# Tuning a minibinder along a strand and a helix of its target

The starting design was a 90-residue minibinder modeled against a halobacterial output domain-containing protein from Haladaptatus. Its third strand paired with a target strand, and its first helix lay against a helical patch alongside. All structures and binding effects here were computed, and none was tested at the bench.

Target sequence: MTHDSSNDNETDTQTTEITYEIGEGESPSEAVVRATADLTNTPVIDLDPLYFVMDPVHLDGLFGESRRRPGHKEHSVTFSFNGCHISITRDTVVVRRQE

Starting binder: LKLPKGKVKNEEWPEGDLVLVVDEENNRIYALLRKKGVLLPEYNVADPLEIAEEFAESYRKRGIDVTPVTFIDEDGEEHPAFYVDLKYLQ

This is the structural model for those sequences.
Amino acid sequence: MTHDSSNDNETDTQTTEITYEIGEGESPSEAVVRATADLTNTPVIDLDPLYFVMDPVHLDGLFGESRRRPGHKEHSVTFSFNGCHISITRDTVVVRRQE
Amino acid sequence: LKLPKGKVKNEEWPEGDLVLVVDEENNRIYALLRKKGVLLPEYNVADPLEIAEEFAESYRKRGIDVTPVTFIDEDGEEHPAFYVDLKYLQ
């Protein structure tokens, strides 16, 4: 069966990476902010705003539900935000602490 | 593509205005602000000119002027680009 995975011992606030799935009715930009807030254990209102580093409308247009048409190739965007490295592809946000 | 010290061909590029530079060879769009030392996110997309046109249209839907221009990078290479007049976001 399995050697997995008691490795996800997440017992404190020092998780270094999360994978966050963008929910129905949730914009990609909301997902980025929420995923970052979750990783950093920081209320959303205390984060630097997303627009300091990128235009949220680009994320919402690029990864919105209409982007899922057949034949479209995968896109990705990477950037730094609130001391984290953000990578977004398709409908998934990966947030990793950088410092 | 050599950033961030390029320029917009035949146009002034003041601080605060955005240029979307299309790099078809590497399947990327670069979003550049004319600010000292700031690089914006990398967009890795299969059809970068087509996607940059979608970004331009998204700005136009918000009432922001977007003009096709040519970006000249540090090596003197010309790239398709879109000049986004963000003065309405001040």

Binder Glu42 and Asn44 made backbone hydrogen bonds with target Thr78 and Ser76. Binder Pro41, Tyr43 and Val45 covered a largely hydrophobic surface formed by target Met54, Leu62, His75, Val77 and Phe79. From the binder's helix, Ile51 and Phe55 reached target Leu62, Phe55 and Tyr59 met target His58, and Tyr59 and Arg62 made polar contacts with target Asp55.

Each round changed the current lead, the best binder design up to that point.

## The helix face over target His58

Round 1 tried F55T, which by the model's reckoning was a far weaker binder than the start. Binder Phe55 had rested against target His58 and Leu62, and with threonine there the binder could not be placed reliably. A short, polar, beta-branched side chain probably covered too little of that surface, and it also suits a helix poorly.

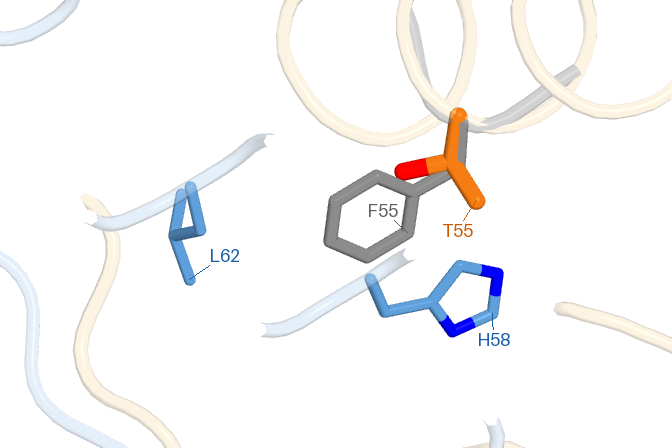
F55T overlaid on the earlier pose, with the old side chain gray, the new one orange, and target His58 and Leu62 blue. Only one of the repeated predictions is pictured each time, with dashes for its possible hydrogen bonds; the description keeps to bonds found in a majority of the models.

In round 2, F55R made predicted binding far worse. Again no dependable arrangement emerged. Arginine has plenty of length, so reach alone apparently could not replace a flat, nonpolar ring.

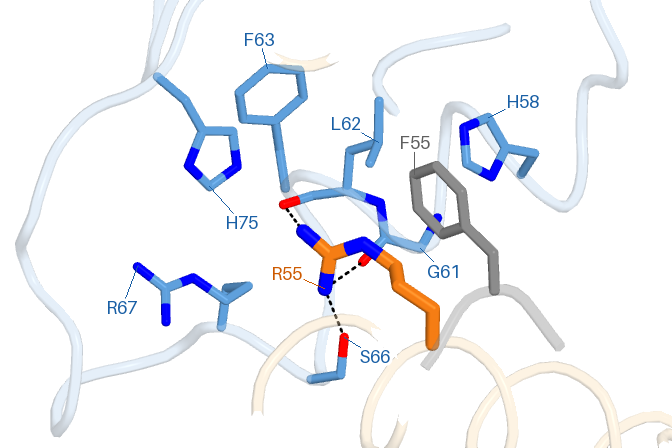
F55R among target residues including His58, Leu62, Phe63 and Arg67.

## The pairing strand and its neighbors

With P41H+Y59L in round 3, computed binding went sharply down. Binder Pro41 had touched target Met54 and Phe79, while Tyr59 had hydrogen-bonded to target Asp55. Histidine brought polarity to a greasy spot and leucine lacks the hydroxyl, but the variant had no trustworthy pose and neither change could be singled out.

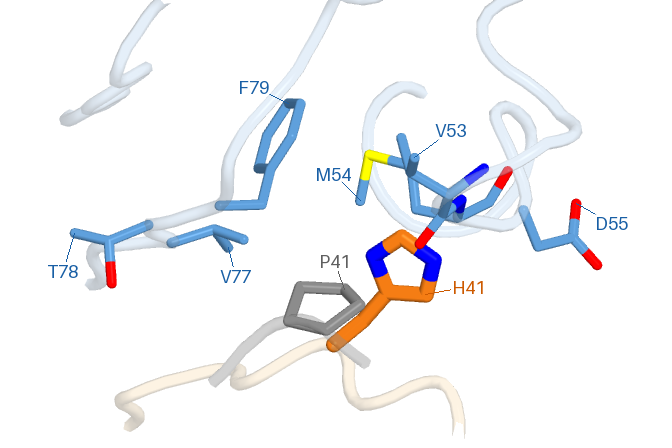
P41H superimposed on the earlier pose, near target Met54, Val77 and Phe79.

Round 4 was Y43W+Y59Q, whose expected affinity trailed the current lead's by a wide margin. Binder Tyr43 had fitted among target Met54, Leu62 and Val77. Tryptophan may have crowded that site, or glutamine may have covered target Asp55 and His58 less well than Tyr59 had. The modeled complex was too uncertain to tell.

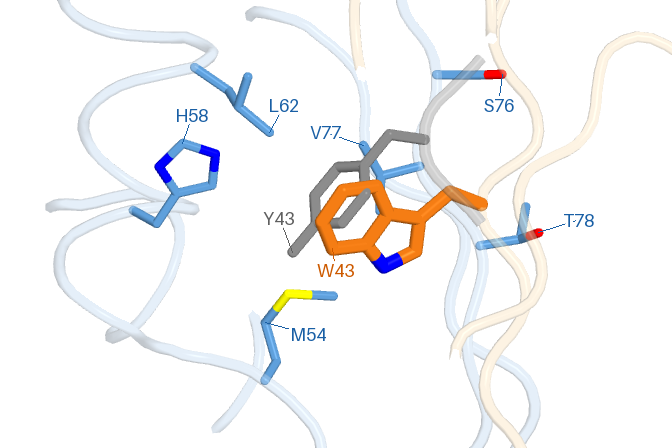
Y43W beside target Met54, His58, Leu62 and Val77.

I'd call round 5's Y43F+A46G a heavy loser for predicted binding. It removed the hydroxyl of binder Tyr43 and the methyl of Ala46, a loop residue that had leaned on target Lys73. No convincing pose remained. Glycine could have loosened the end of the strand, although the missing hydroxyl could also have mattered.

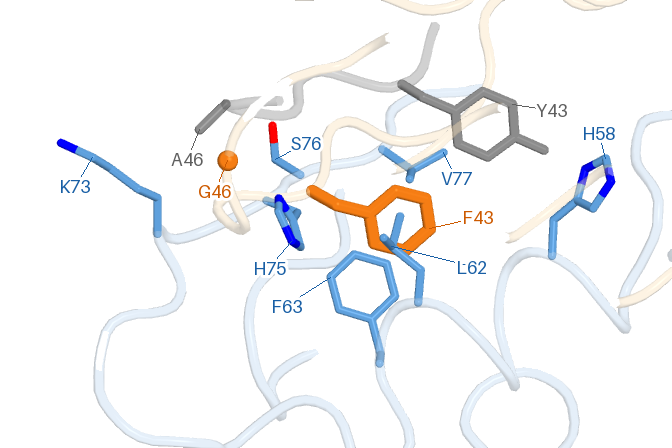
Y43F+A46G laid over the earlier pose, with target Leu62, Lys73, His75 and Val77.

## The rim near target Arg67 and Lys73

Round 6's E54D variant was, in the model's estimate, about as good a binder as the start, which remained the lead. Binder Glu54 had lacked a steady partner, whereas Asp54 formed a salt bridge with target Arg67. Binder Arg62 also gained a hydrogen bond to target His58, but Phe55 lost touch with target Leu62, so gains and losses may have canceled.

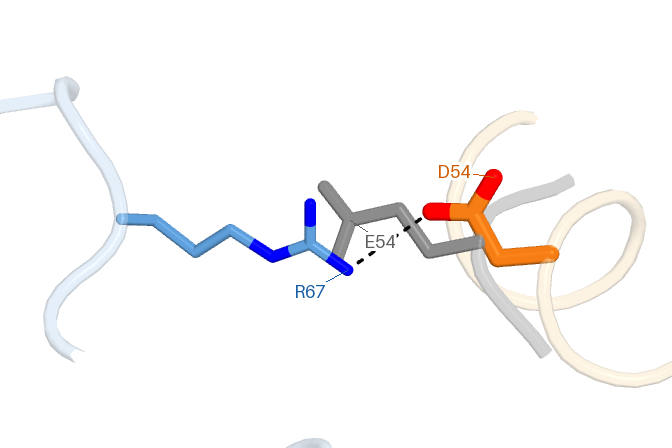
E54D with target Arg67.

In round 7, A46D improved modeled binding and became the current lead. Binder Asp46 only grazed target Lys73 and His75, while Phe55 gained a hydrogen bond to target His58 involving the backbone. A negative charge near a lysine might have helped, but such light contact did not clearly explain the gain.

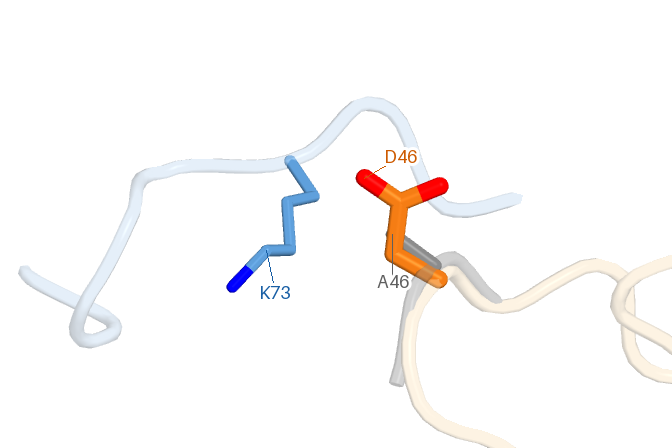
A46D next to target Lys73.

With L39S+E54D in round 8, predicted binding went up, and both changes were carried forward. Binder Leu39 had lain against target Ser80, and serine offered a hydrogen bond there instead, a reasonable match for a small polar partner. Binder Asp54 again bridged to target Arg67. E54D alone had been neutral, but on a different lead, so the credit could not be firmly assigned.

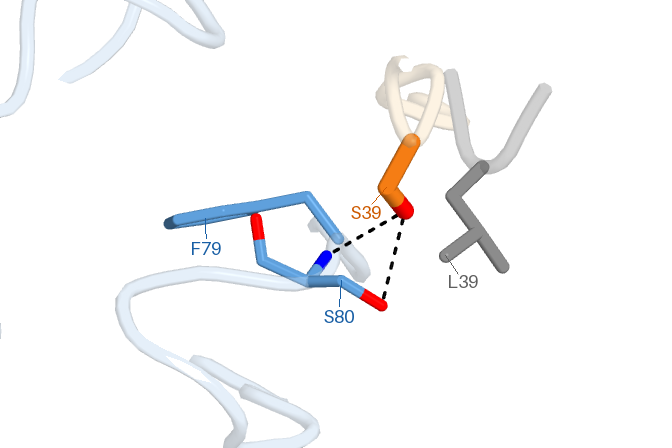
L39S alongside target Phe79 and Ser80.

The computed affinity of D54Y, in round 9, fell short of the current lead's. Binder Tyr54 exchanged the salt bridge for packing against target Gly61 and Leu62 and hydrogen bonding to their backbone. Meanwhile, binder Phe55 and Tyr59 lost their hydrogen bonds to target His58 and Asp55. The bulky ring probably made its own contacts at the expense of the helix's seating.

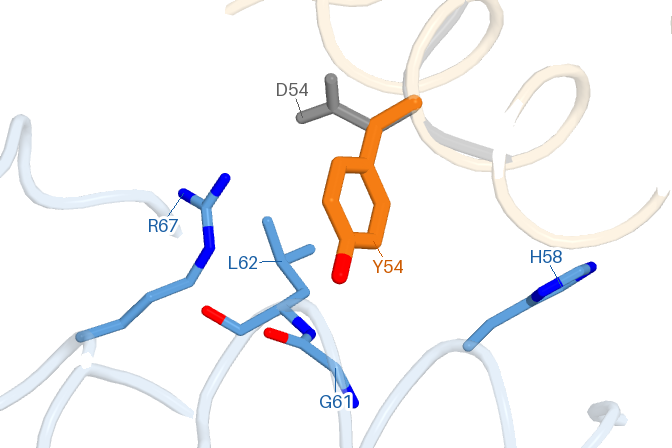
D54Y with the old binder laid onto the new pose, near target His58, Gly61, Leu62 and Arg67.

## The strand by target Met54 and the flanking positions

I'd call P41V, from round 10, a predicted winner, and it became the current lead. Binder Val41 touched the same target residues as proline, Met54 and Phe79, and Tyr43 actually lost its contact with target Met54. The contacts therefore offered little explanation. My inference is that valine kept the patch hydrophobic while suiting a beta strand much better than proline.

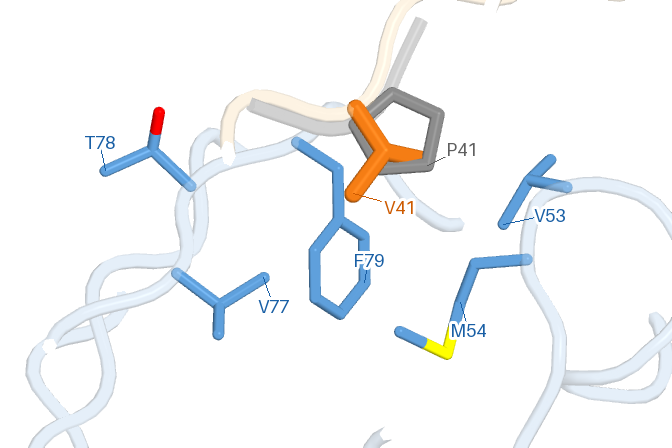
P41V facing target Met54, Val77 and Phe79.

Round 11 tried D54E, which the model rated about level with the current lead, so aspartate stayed. In this lead, binder Asp54 no longer held a steady target contact. The longer glutamate reached target Arg67, yet the salt bridge brought no evident benefit, perhaps because water competes well for charges at an interface's edge.

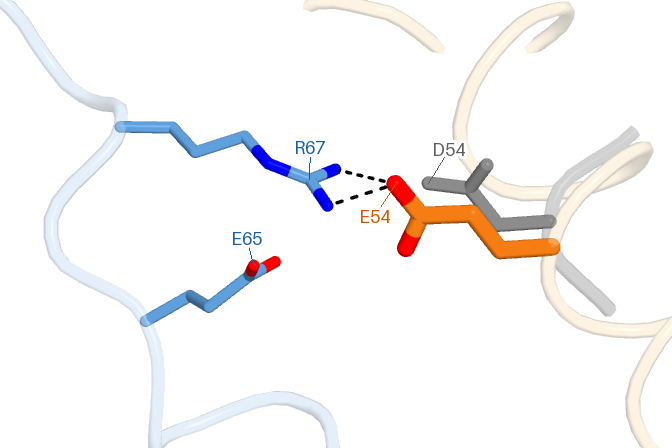
D54E near target Glu65 and Arg67.

In round 12, S39M+N44Q left expected binding essentially unchanged and was not kept. Binder Ser39 by now only brushed target Phe52 and Val53, and methionine settled against that valine. Binder Gln44 preserved the backbone pairing with target Ser76 but lost asparagine's additional hydrogen bond to it. The two effects may have been small or may have offset each other.

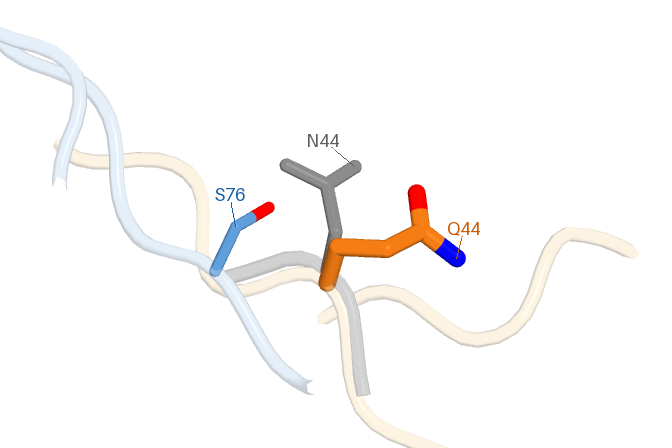
N44Q opposite target Ser76.

## The loop by target His75 and the nearby rim

With S39L+D46P in round 13, modeled binding rose, giving a new current lead. The restored binder Leu39 made a hydrophobic contact with target Val53. Binder Asp46 had by then been hydrogen-bonding with target Lys73 and His75, and proline simply rested against the histidine. Proline may have stiffened the loop helpfully, but leucine's packing could equally have contributed.

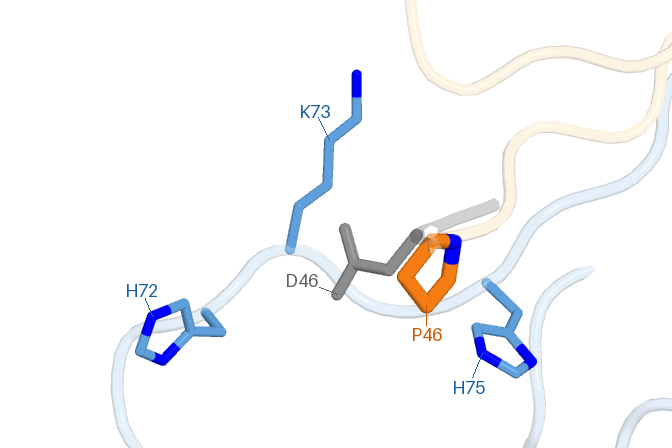
D46P with target His72, Lys73 and His75.

The predicted affinity of round 14's P46T roughly equaled the current lead's, and proline stayed. Binder Thr46 replaced packing against target His75 with hydrogen bonds to it. The loop apparently had more than one way to engage that histidine, so proline's rigidity did not look essential.

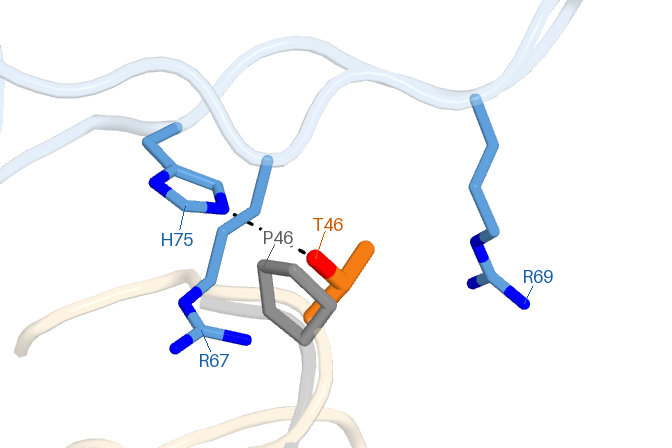
P46T with target Arg67, Arg69 and His75.

Round 15 repeated D54E, and I'd call it neutral for computed binding. Neither acid held a steady target contact this time, consistent with a peripheral role. The binder kept Asp54.

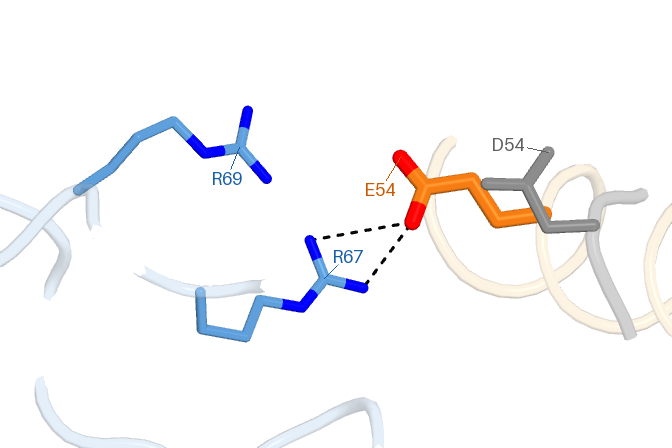
D54E shown with target Arg67 and Arg69.

## The central helix and strand contacts

Round 16's F55Q variant was, by the model's reckoning, far weaker than the current lead. Binder Gln55 still lay against target His58, as phenylalanine had, so the contacts alone did not explain the drop. A flexible amide presumably offered a poorer surface than an aromatic ring, either to the histidine or to the binder's own core.

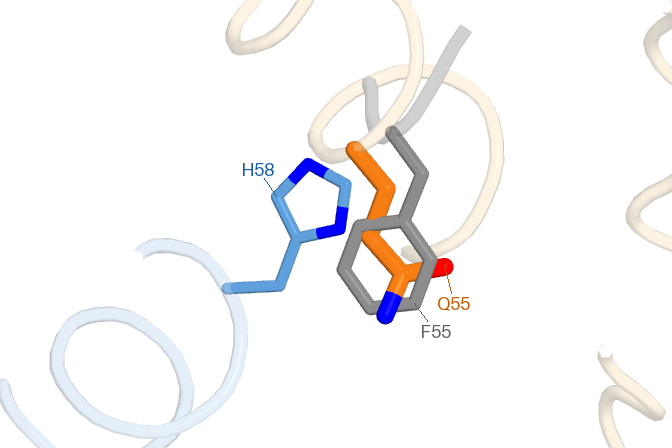
F55Q beside target His58.

In round 17, L40A+E42S made the binder's predicted hold on the target far worse. No reliable pose was found. Binder Leu40 had only skimmed target Thr78, Phe79 and Ser80, and Glu42 had paired with target Thr78 through backbone atoms that serine also has. One or both side chains may have been supporting the binder's strand itself.

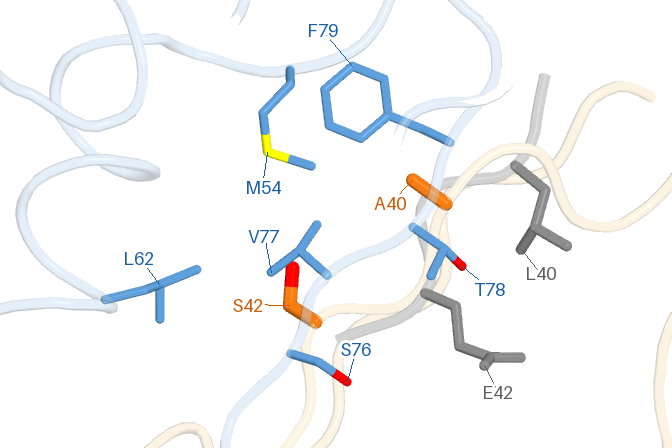
L40A+E42S with target residues including Ser76, Val77, Thr78 and Phe79.

With F55V in round 18, expected binding dropped steeply. Binder Val55 still touched target His58, but other contacts disappeared: binder Lys35 and Ser58 lost hydrogen bonds to the target's Phe52 backbone and His58, and binder Leu39 left target Val53. Hydrophobicity alone seemed insufficient, and the smaller, branched residue may have shifted the whole binder.

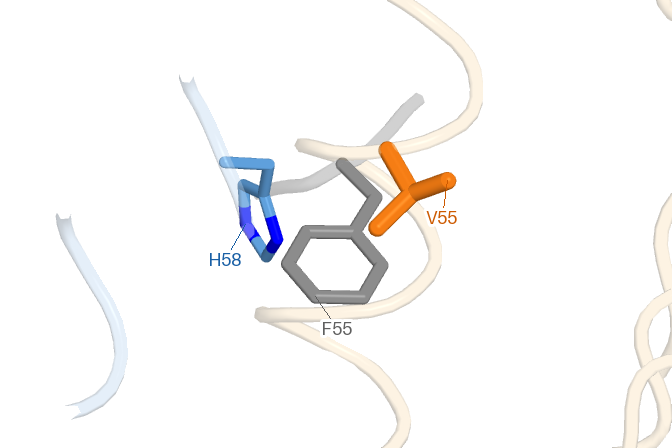
F55V next to target His58.

The modeled affinity of A31S+D54E, in round 19, about matched the current lead's, and neither change was kept. Binder position 31, on the second strand, had no steady target contact as alanine or serine. Binder Glu54 came only fleetingly near target Arg67, and Ser58 lost its hydrogen bond to target His58, suggesting that this bond was dispensable.

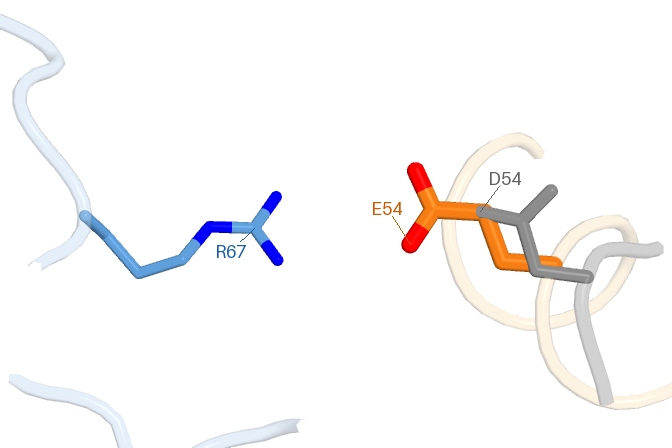
D54E in the vicinity of target Arg67.

## What this target wants from a binder

The best design was the lead from round 13, predicted to bind far better than the start and modeled with a confident interface. It carried P41V+A46P+E54D, with position 39 back at leucine.

Final binder: LKLPKGKVKNEEWPEGDLVLVVDEENNRIYALLRKKGVLLVEYNVPDPLEIAEDFAESYRKRGIDVTPVTFIDEDGEEHPAFYVDLKYLQ

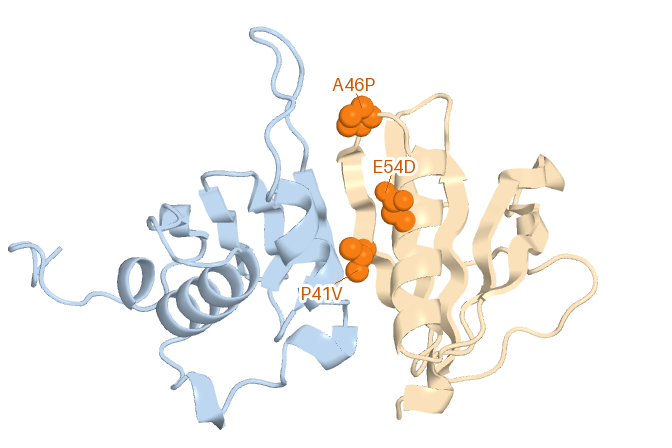
The whole final complex, with the target pale blue, the binder pale orange, and the side chains changed by P41V+A46P+E54D as orange spheres.

The predictions favored a binder strand paired through the backbone of Glu42 and Asn44 with target Thr78 and Ser76. Around that pairing, binder Leu39, Val41, Tyr43 and Val45 presented nonpolar surface to target Val53, Met54, Phe79, Val77 and Leu62. Valine was preferred over proline at binder position 41. In the following loop, aspartate beat alanine at 46, and later proline and threonine served about equally against target His75.

On the binder's helix, the clearest preference was for aromatic Phe55 against target His58, since threonine, arginine, glutamine and valine all fared far worse. The best design also retained Ile51 against target Leu62, with Tyr59 and Arg62 supplying a hydrogen bond and a salt bridge to target Asp55. Either acid suited binder position 54, whereas tyrosine was disfavored.

The predictions also argued against the paired changes that replaced binder Tyr43 or Tyr59 or trimmed Leu40 and Glu42, although individual blame remained unresolved. Overall, they favored preserving the strand pairing and aromatic packing over adding a salt bridge at the rim.